# Side-chain choices in a minibinder against a DtxR-type protein

The surface that the binder covers is built from several helices and a short loop. Acidic side chains lie along one part of it, beside a patch of aromatic and aliphatic residues, and the loop offers exposed backbone for hydrogen bonding. This surface belongs to the target, an HTH dtxR-type domain-containing protein from Bacillota. The binder is a 94-residue minibinder that meets it with two helices.

Target sequence: MQHYGESLEDYLEAILVLSKQLPVVRSVDVASYLGFSKPSVSHAVKLMVEQNLIELDHSKCIRLSELGKTVAEGTYQRHVFFSSMLEEIGVPKEIAQEDACRIEHVISEETFDAIKAYYKKNEAR

Starting binder sequence: SNLGNYSPETLQKIKETLEDMRSLAAKIEQLERELAVAKAELEEAEAAAAGGDGEAEAERRRKEARADEIRLALRLSRKFMGYLEQELEELLNQ

Here is the predicted structure of the unmutated complex.
Amino acid sequence: MQHYGESLEDYLEAILVLSKQLPVVRSVDVASYLGFSKPSVSHAVKLMVEQNLIELDHSKCIRLSELGKTVAEGTYQRHVFFSSMLEEIGVPKEIAQEDACRIEHVISEETFDAIKAYYKKNEAR
Amino acid sequence: SNLGNYSPETLQKIKETLEDMRSLAAKIEQLERELAVAKAELEEAEAAAAGGDGEAEAERRRKEARADEIRLALRLSRKFMGYLEQELEELLNQ
């Protein structure tokens, strides 16, 4: 899975959340969810369309592409995995959350998959 | 220190960024209050489900999902505040 910059991946995660809450997601819904002005969100939407991470229909409704959904779900899964793993090995909760946020955007899919597989094998202990 | 040196365009961007930060701070405070309520409701639902009642367990799961939704929104809002702080710093250094 490709990394698309921290803020775009976080925008995709926000769109994923909204798609579970609303029948239709528009730029105004993203702006309202984040407390932002519409111009800031419009720029991010344009970038995400250009990178095939979202699609806009004729009514300007936002939909995650399959790639965009993969990125959004992957970012969330990496956060949950690393925050939990770091806490289990003794990292204080607040530090584990911060470090998971740093790791989730930079780690390759190959490295994440290997760590996850290794960790799963050792949970039986 | 450099407020008098900013172009009108840069000053407008600074204003917009500060407005977004203010709105987002209010959103974060609201989410923090909602999370506190959701955590209290989950705690009550956990106690009710301790006896193994199926309807009580279903309610516990709904309360847990609600709290998790708020935690995600709060995490994202805090990350976006960080992006806005970085943007503001860059604008002020122009």
């Amino acid at each position: 899975m490709q990394h698309y910059g921290e803020s775009l991946e976080d925008y995709l995660e926000a769109i994923l959340v909204l798609s579970k809450q609303l029948p239709v997601v528009r730029s105004v819904d993203v702006a309202s969810y984040l407390g932002f002005s519409k111009p800031s969100v419009s720029h991010a939407v344009k970038l995400m369309v250009e990178q095939n991470l979202i699609e806009l229909d004729h009514s300007k409704c936002i939909r995650l592409s399959e790639l965009g959904k993969t990125v959004a779900e992957g970012t969330y899964q990496r956060h949950v995995f690393f925050s939990s793993m770091l806490e289990e090995i003794g990292v204080p909760k607040e530090i584990a959350q911060e470090d998971a946020c740093r790791i989730e955007h930079v780690i390759s899919e190959e490295t994440f998959d290997a760590i996850k597989a290794y960790y799963k094998k050792n949970e039986a202990r | 220190s450099n407020l008098g040196n900013y172009s009108p365009e840069t000053l407008q961007k600074i204003k917009e960024t500060l407005e977004d930060m203010r709105s987002l701070a209010a959103k974060i405070e609201q989410l923090e209050r909602e999370l506190a309520v959701a955590k209290a409701e989950l705690e009550e639902a956990e106690a009710a489900a301790a006896g193994g009642d199926g309807e009580a367990e279903a309610e516990r799961r709904r309360k847990e999902a609600r709290a998790d939704e708020i935690r995600l929104a709060l995490r994202l809002s805090r990350k976006f505040m960080g992006y806005l702080e970085q943007e503001l710093e860059e604008l002020l250094n122009q």

All structures and binding outcomes here are computed predictions, with no experiment behind them. Each candidate makes an edit to the baseline, meaning the best design so far, and is compared with it. The first baseline is the starting binder.

## Candidate 1: Phe80Tyr

Phe80Tyr is expected to weaken binding greatly. In the baseline, Phe80 on binder helix 2 sits against the target's Asp10, Tyr11, Leu34 and Phe36. Tyrosine keeps the ring but adds a hydroxyl, which may be hard to accommodate in these largely nonpolar surroundings. The variant has no reliable bound model in which to check this, and the edit is dropped.

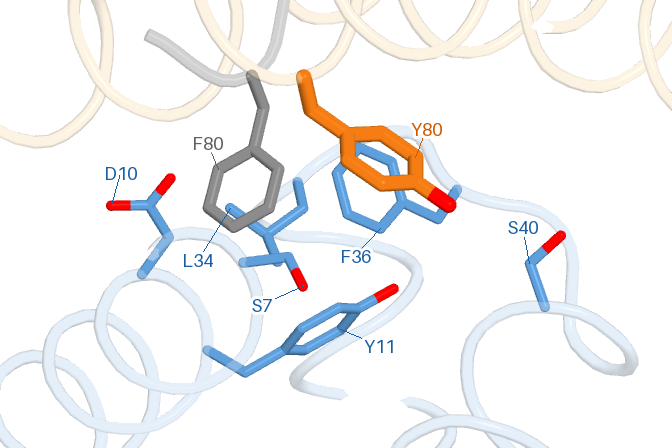
Phe80Tyr, with the old side chain in gray, the new one in orange, and target residues including Asp10, Tyr11, Leu34 and Phe36 in blue. In every panel, a dashed line is a polar contact in that particular model; only those that persist from model to model count as bonds in the text.

## Candidate 2: Asp20Lys

Asp20Lys on the binder brings predicted binding down from the baseline. Asp20, on helix 1, rests against target Phe36 and hydrogen-bonds to target Ser40 and the backbone of target Ser37. A lysine side chain cannot accept hydrogen bonds as a carboxylate does, which plausibly explains the loss, although its own placement is uncertain. Asp20 stays.

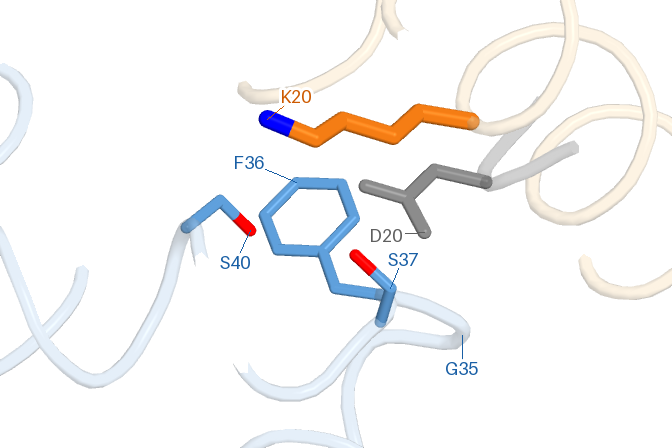
Asp20Lys beside target Gly35, Phe36, Ser37 and Ser40.

## Candidate 3: Phe80Met

The computed outcome of Phe80Met is a loss in engagement of the target. Methionine is hydrophobic, but its flexible chain probably cannot reproduce the broad face that phenylalanine presents to target Tyr11, Leu34 and Phe36. The new contacts cannot be assigned with confidence, and the baseline stands.

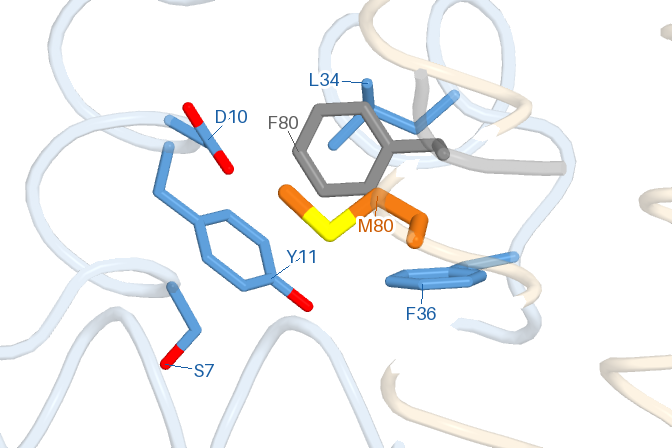
Phe80Met among target Ser7, Asp10, Tyr11, Leu34 and Phe36.

## Candidate 4: Asp20Leu

With Asp20Leu introduced, the binder's predicted affinity falls sharply. Leucine resembles aspartate in shape but has no polar side-chain atoms to offer target Ser37 and Ser40. No dependable complex emerges, yet the result suggests that nonpolar contact with target Phe36 cannot replace those hydrogen bonds. The edit is set aside.

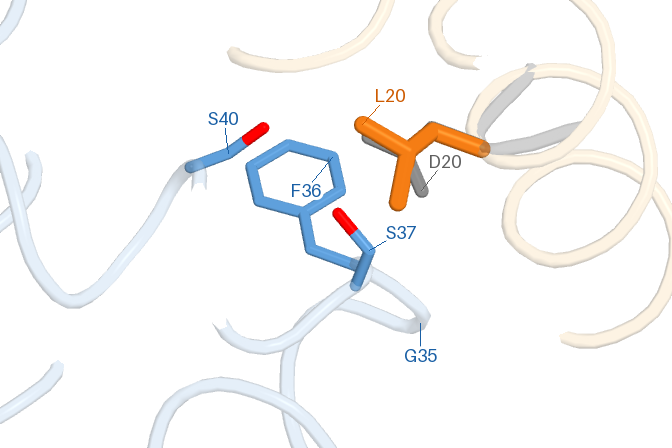
Asp20Leu, laid onto the baseline's pose, near target Phe36, Ser37 and Ser40.

## Candidate 5: Asp20Glu

As modelled, Asp20Glu in the binder leaves binding about as it is. Glutamate preserves the contact with target Phe36 and the hydrogen bonds to target Ser40 and the Ser37 backbone, while adding packing and further hydrogen bonding with Ser37. Set beside the lysine and leucine results, this suggests that the carboxylate matters more than its exact reach. The added contacts bring no clear advantage, so the baseline keeps Asp20.

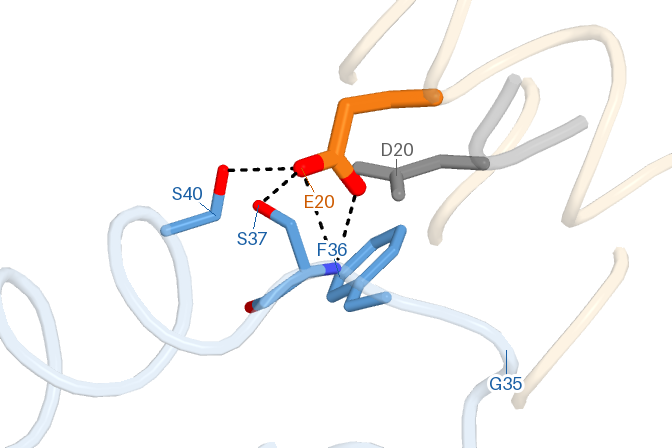
Asp20Glu with target Gly35, Phe36, Ser37 and Ser40.

## Candidate 6: Ala73Lys

The expectation for Ala73Lys is weaker binding. Ala73, on binder helix 2, lays its methyl group against target Tyr33. Lysine brings a long, flexible chain and a positive charge, either of which may suit this spot poorly, but the variant's pose is too uncertain to tell. The edit is not kept.

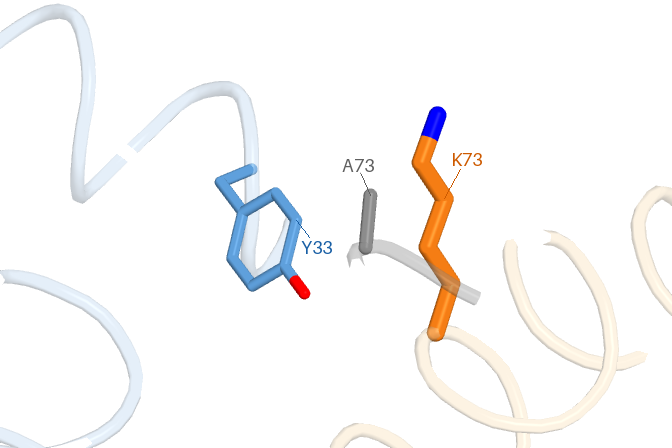
Ala73Lys next to target Tyr33.

## Candidate 7: Lys27Tyr

Lys27Tyr on the binder sends modelled binding far below the baseline. Lys27, on helix 1, only grazes target Ser32 and Tyr33, so its contacts do not explain so large a change. A rigid ring might crowd the neighbouring target loop, though there is no trustworthy structure of the variant complex to show it. Lys27 is retained.

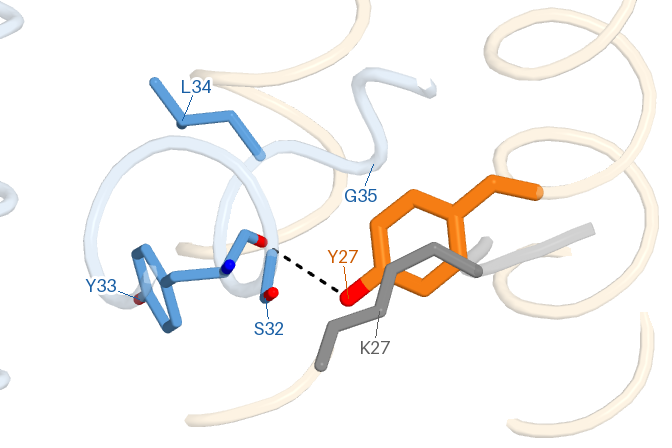
Lys27Tyr alongside target Ser32, Tyr33, Leu34 and Gly35.

## Candidate 8: Lys79Leu

For engagement of the target, the predicted outcome of Lys79Leu is a large loss. From binder helix 2, Lys79 forms salt bridges with target Asp10 and Glu104, hydrogen-bonds to target His105 and touches target Cys101. Leucine, whose placement is unresolved, can supply none of the polar interactions and would probably leave the target's carboxylates without a charged partner at this spot. The baseline is unchanged.

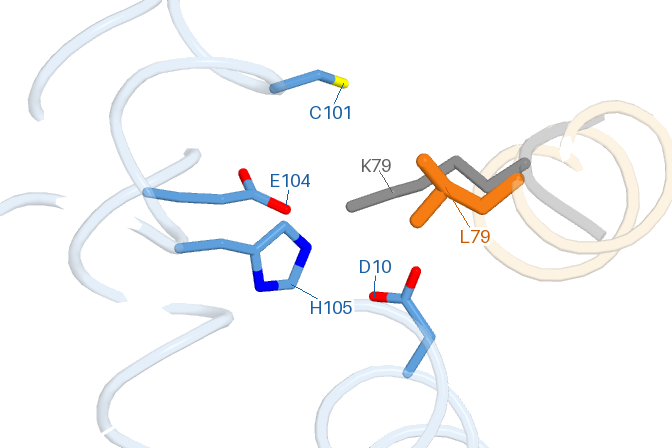
Lys79Leu, superposed on the baseline's pose, with target Asp10, Cys101, Glu104 and His105.

## Candidate 9: Phe80Asn

With Phe80Asn in place, computed affinity drops steeply. Asparagine is smaller and far more polar than the ring that lies against target Tyr11, Leu34 and Phe36, and the variant finds no convincing bound position. Together, the tyrosine, methionine and asparagine results imply a site suited to a flat, wholly nonpolar ring. Phe80 remains.

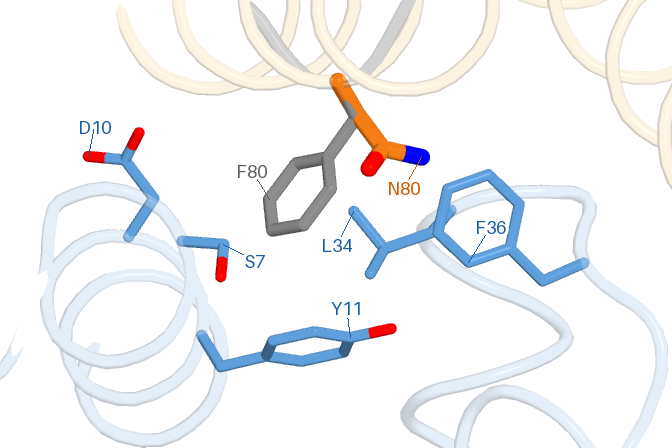
Phe80Asn, laid onto the baseline's pose, amid target Asp10, Tyr11, Leu34 and Phe36.

## Candidate 10: Lys27Glu

By prediction, Lys27Glu in the binder greatly weakens binding to the target. Again the lysine's faint contacts with target Ser32 and Tyr33 explain little, and the replacement's are unknown. Glutamate and tyrosine both remove a positive charge, so one possible reading is that this charge helps near an acidic target surface. The edit is discarded.

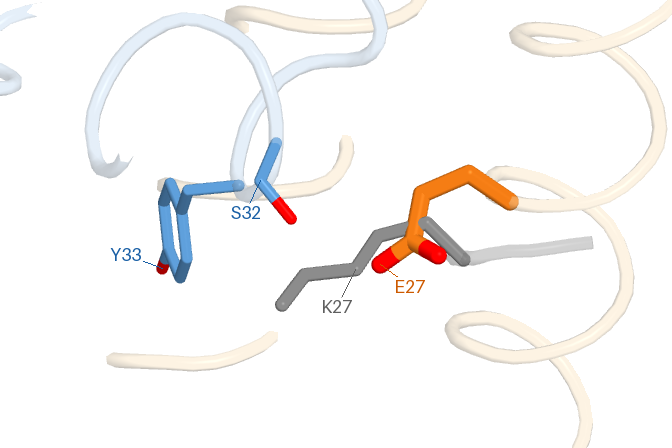
Lys27Glu near target Ser32 and Tyr33.

## Candidate 11: Tyr83Glu

Tyr83Glu is expected to make binding much weaker. Tyr83, on binder helix 2, lies across target Glu6, Ser7 and Asp10, hydrogen-bonding to the Glu6 backbone and to Asp10. Glutamate lacks both the ring and the hydroxyl donor, and its charge would likely repel these acidic neighbours. The variant cannot be placed reliably, and Tyr83 is kept.

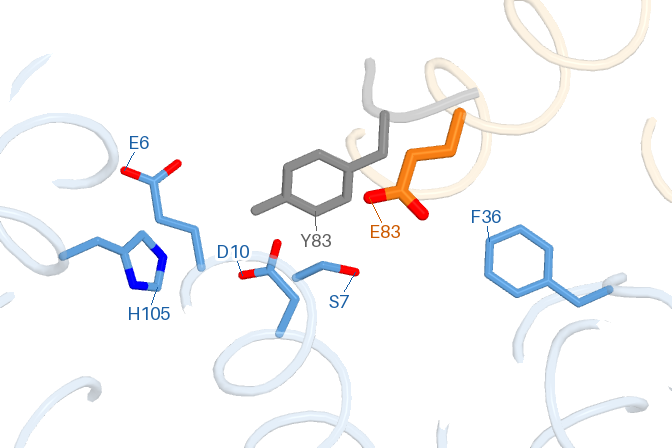
Tyr83Glu with target Glu6, Ser7, Asp10, Phe36 and His105.

## Candidate 12: Leu76Lys

Leu76Lys on the binder lowers predicted binding relative to the baseline. Leu76, on helix 2, nestles against target Asp10, Glu13 and Ala14. The nearby acids might seem to invite a lysine, but a charge in a closely packed position must shed water, and that cost may outweigh the attraction. No well-defined complex is available to confirm this, and the edit is dropped.

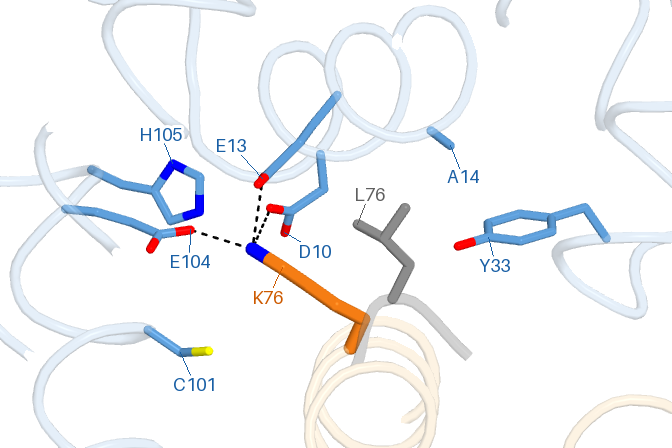
Leu76Lys among target residues including Asp10, Glu13, Ala14 and Tyr33.

## Candidate 13: Ala73Asn

The modelled outcome of Ala73Asn is improved engagement of the target. Like alanine, Asn73 on binder helix 2 rests against target Tyr33, so no new partner accounts for the gain. Its compact, neutral amide may cover the ring better than a methyl group does, without the length or charge of lysine. Asn73 is carried forward in a new baseline.

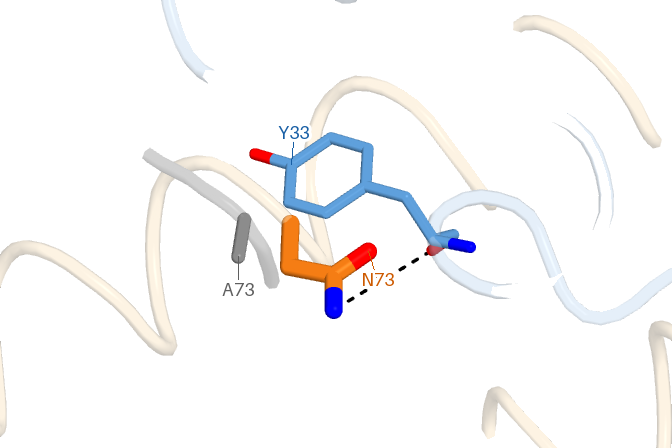
Ala73Asn beside target Tyr33.

## Candidate 14: Leu76Lys

With Leu76Lys introduced into the baseline that carries Asn73, predicted affinity falls a long way. Here binder Leu76 contacts target Asp10 and Ala14, while the lysine variant again lacks a credible pose. A loss in both backgrounds supports the inference that this position calls for nonpolar packing despite the acids around it. Leu76 stays.

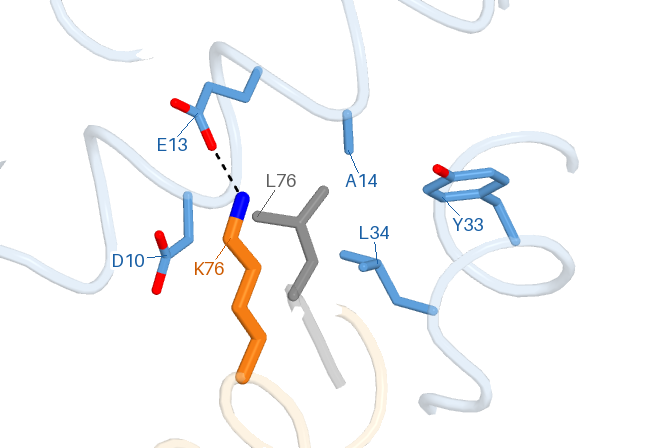
Leu76Lys with target Asp10, Glu13, Ala14, Tyr33 and Leu34.

## Candidate 15: Leu72Phe

As computed, Leu72Phe in the binder weakens binding to the target. In the baseline, Leu72 on helix 2 touches target Val17. Phenylalanine keeps that contact and also reaches target Glu13 and Tyr76, and elsewhere binder Asp68 gains a salt bridge with target Lys93.

These added contacts do not explain the loss. The larger ring may disturb the fit of the helix, and touching more of the target need not make a better interface. Leu72 is retained.

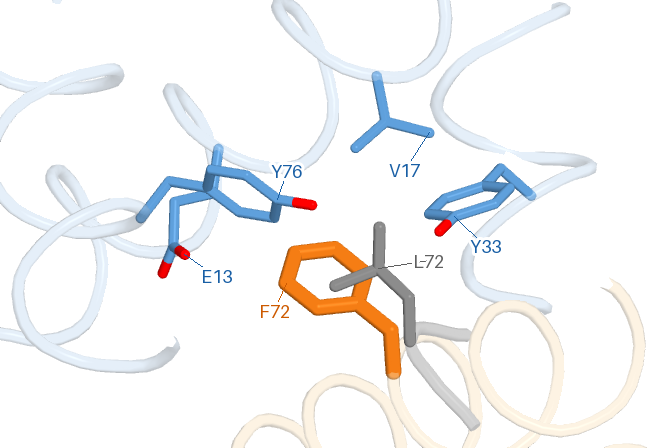
Leu72Phe near target Glu13, Val17, Tyr33 and Tyr76.

## Candidate 16: Leu24Val

Leu24Val is expected to strengthen binding greatly. In the baseline, Leu24 on binder helix 1 merely brushes target Leu34, Gly35 and Phe36. Valine settles against Gly35 and Phe36, and its backbone hydrogen-bonds to that of Gly35.

Other contacts form as well. Binder Lys27 hydrogen-bonds to the backbone of target Ser32, binder Ser77 does the same with target Leu34, and binder Lys79 gains a salt bridge with target Glu6. A reasonable inference is that the shorter side chain lets both binder helices sit closer to the target loop. Val24 is carried forward.

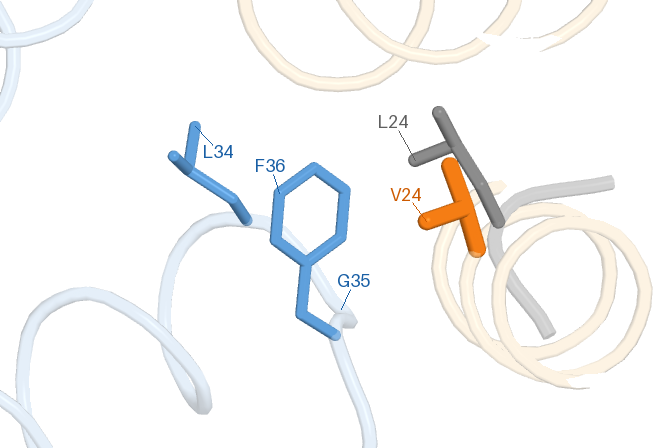
Leu24Val beside target Leu34, Gly35 and Phe36.

## The resulting design

The best design of the series carries Leu24Val + Ala73Asn. Its predicted binding is far better than that of the starting binder, and its interface is modelled with confidence.

Final binder sequence: SNLGNYSPETLQKIKETLEDMRSVAAKIEQLERELAVAKAELEEAEAAAAGGDGEAEAERRRKEARADEIRLNLRLSRKFMGYLEQELEELLNQ

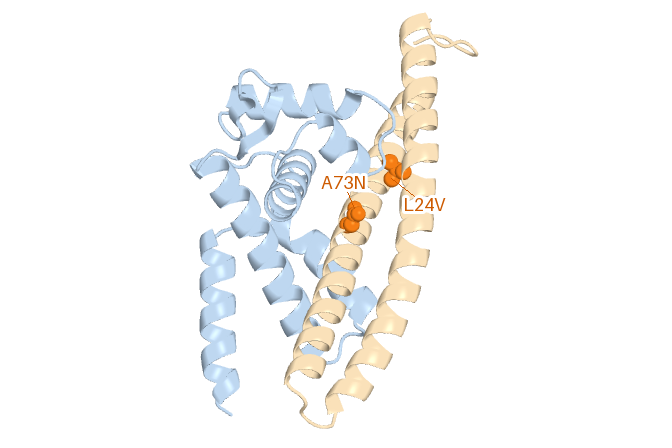
The whole final complex, with the target in pale blue, the binder in pale orange and the side chains changed by Leu24Val + Ala73Asn as orange spheres.

## What this target wants from a binder

The predictions favor a nonpolar centre on binder helix 2. Phenylalanine at position 80 fits against target Tyr11, Leu34 and Phe36, and leucine at 76 meets target Asp10, Ala14 and Tyr33. Nearby, leucine is preferred to phenylalanine at 72, and asparagine to alanine or lysine at 73.

Around that centre, they favor partners for the target's acids. In the final model, binder Lys79 pairs with target Glu6 and Asp10, and binder Tyr83 supplies both a ring and hydrogen bonding. Binder Arg75 bridges to target Glu13 and Glu104, though no candidate tests it.

On binder helix 1, they favor a compact valine at 24 against the target loop and a lysine at 27 within reach of the target backbone. In the starting background, position 20 does best with a carboxylate, either aspartate or glutamate, although Asp20 is not among the final model's contacts.

The changes to avoid, on these predictions, are adding polarity or losing the ring at binder position 80, placing lysine at 73 or 76, giving up the lysines at 27 and 79, and putting an acid at 83. Extra bulk is no sure gain: at both 24 and 72, the smaller of the hydrophobic side chains compared gives the better predicted binding.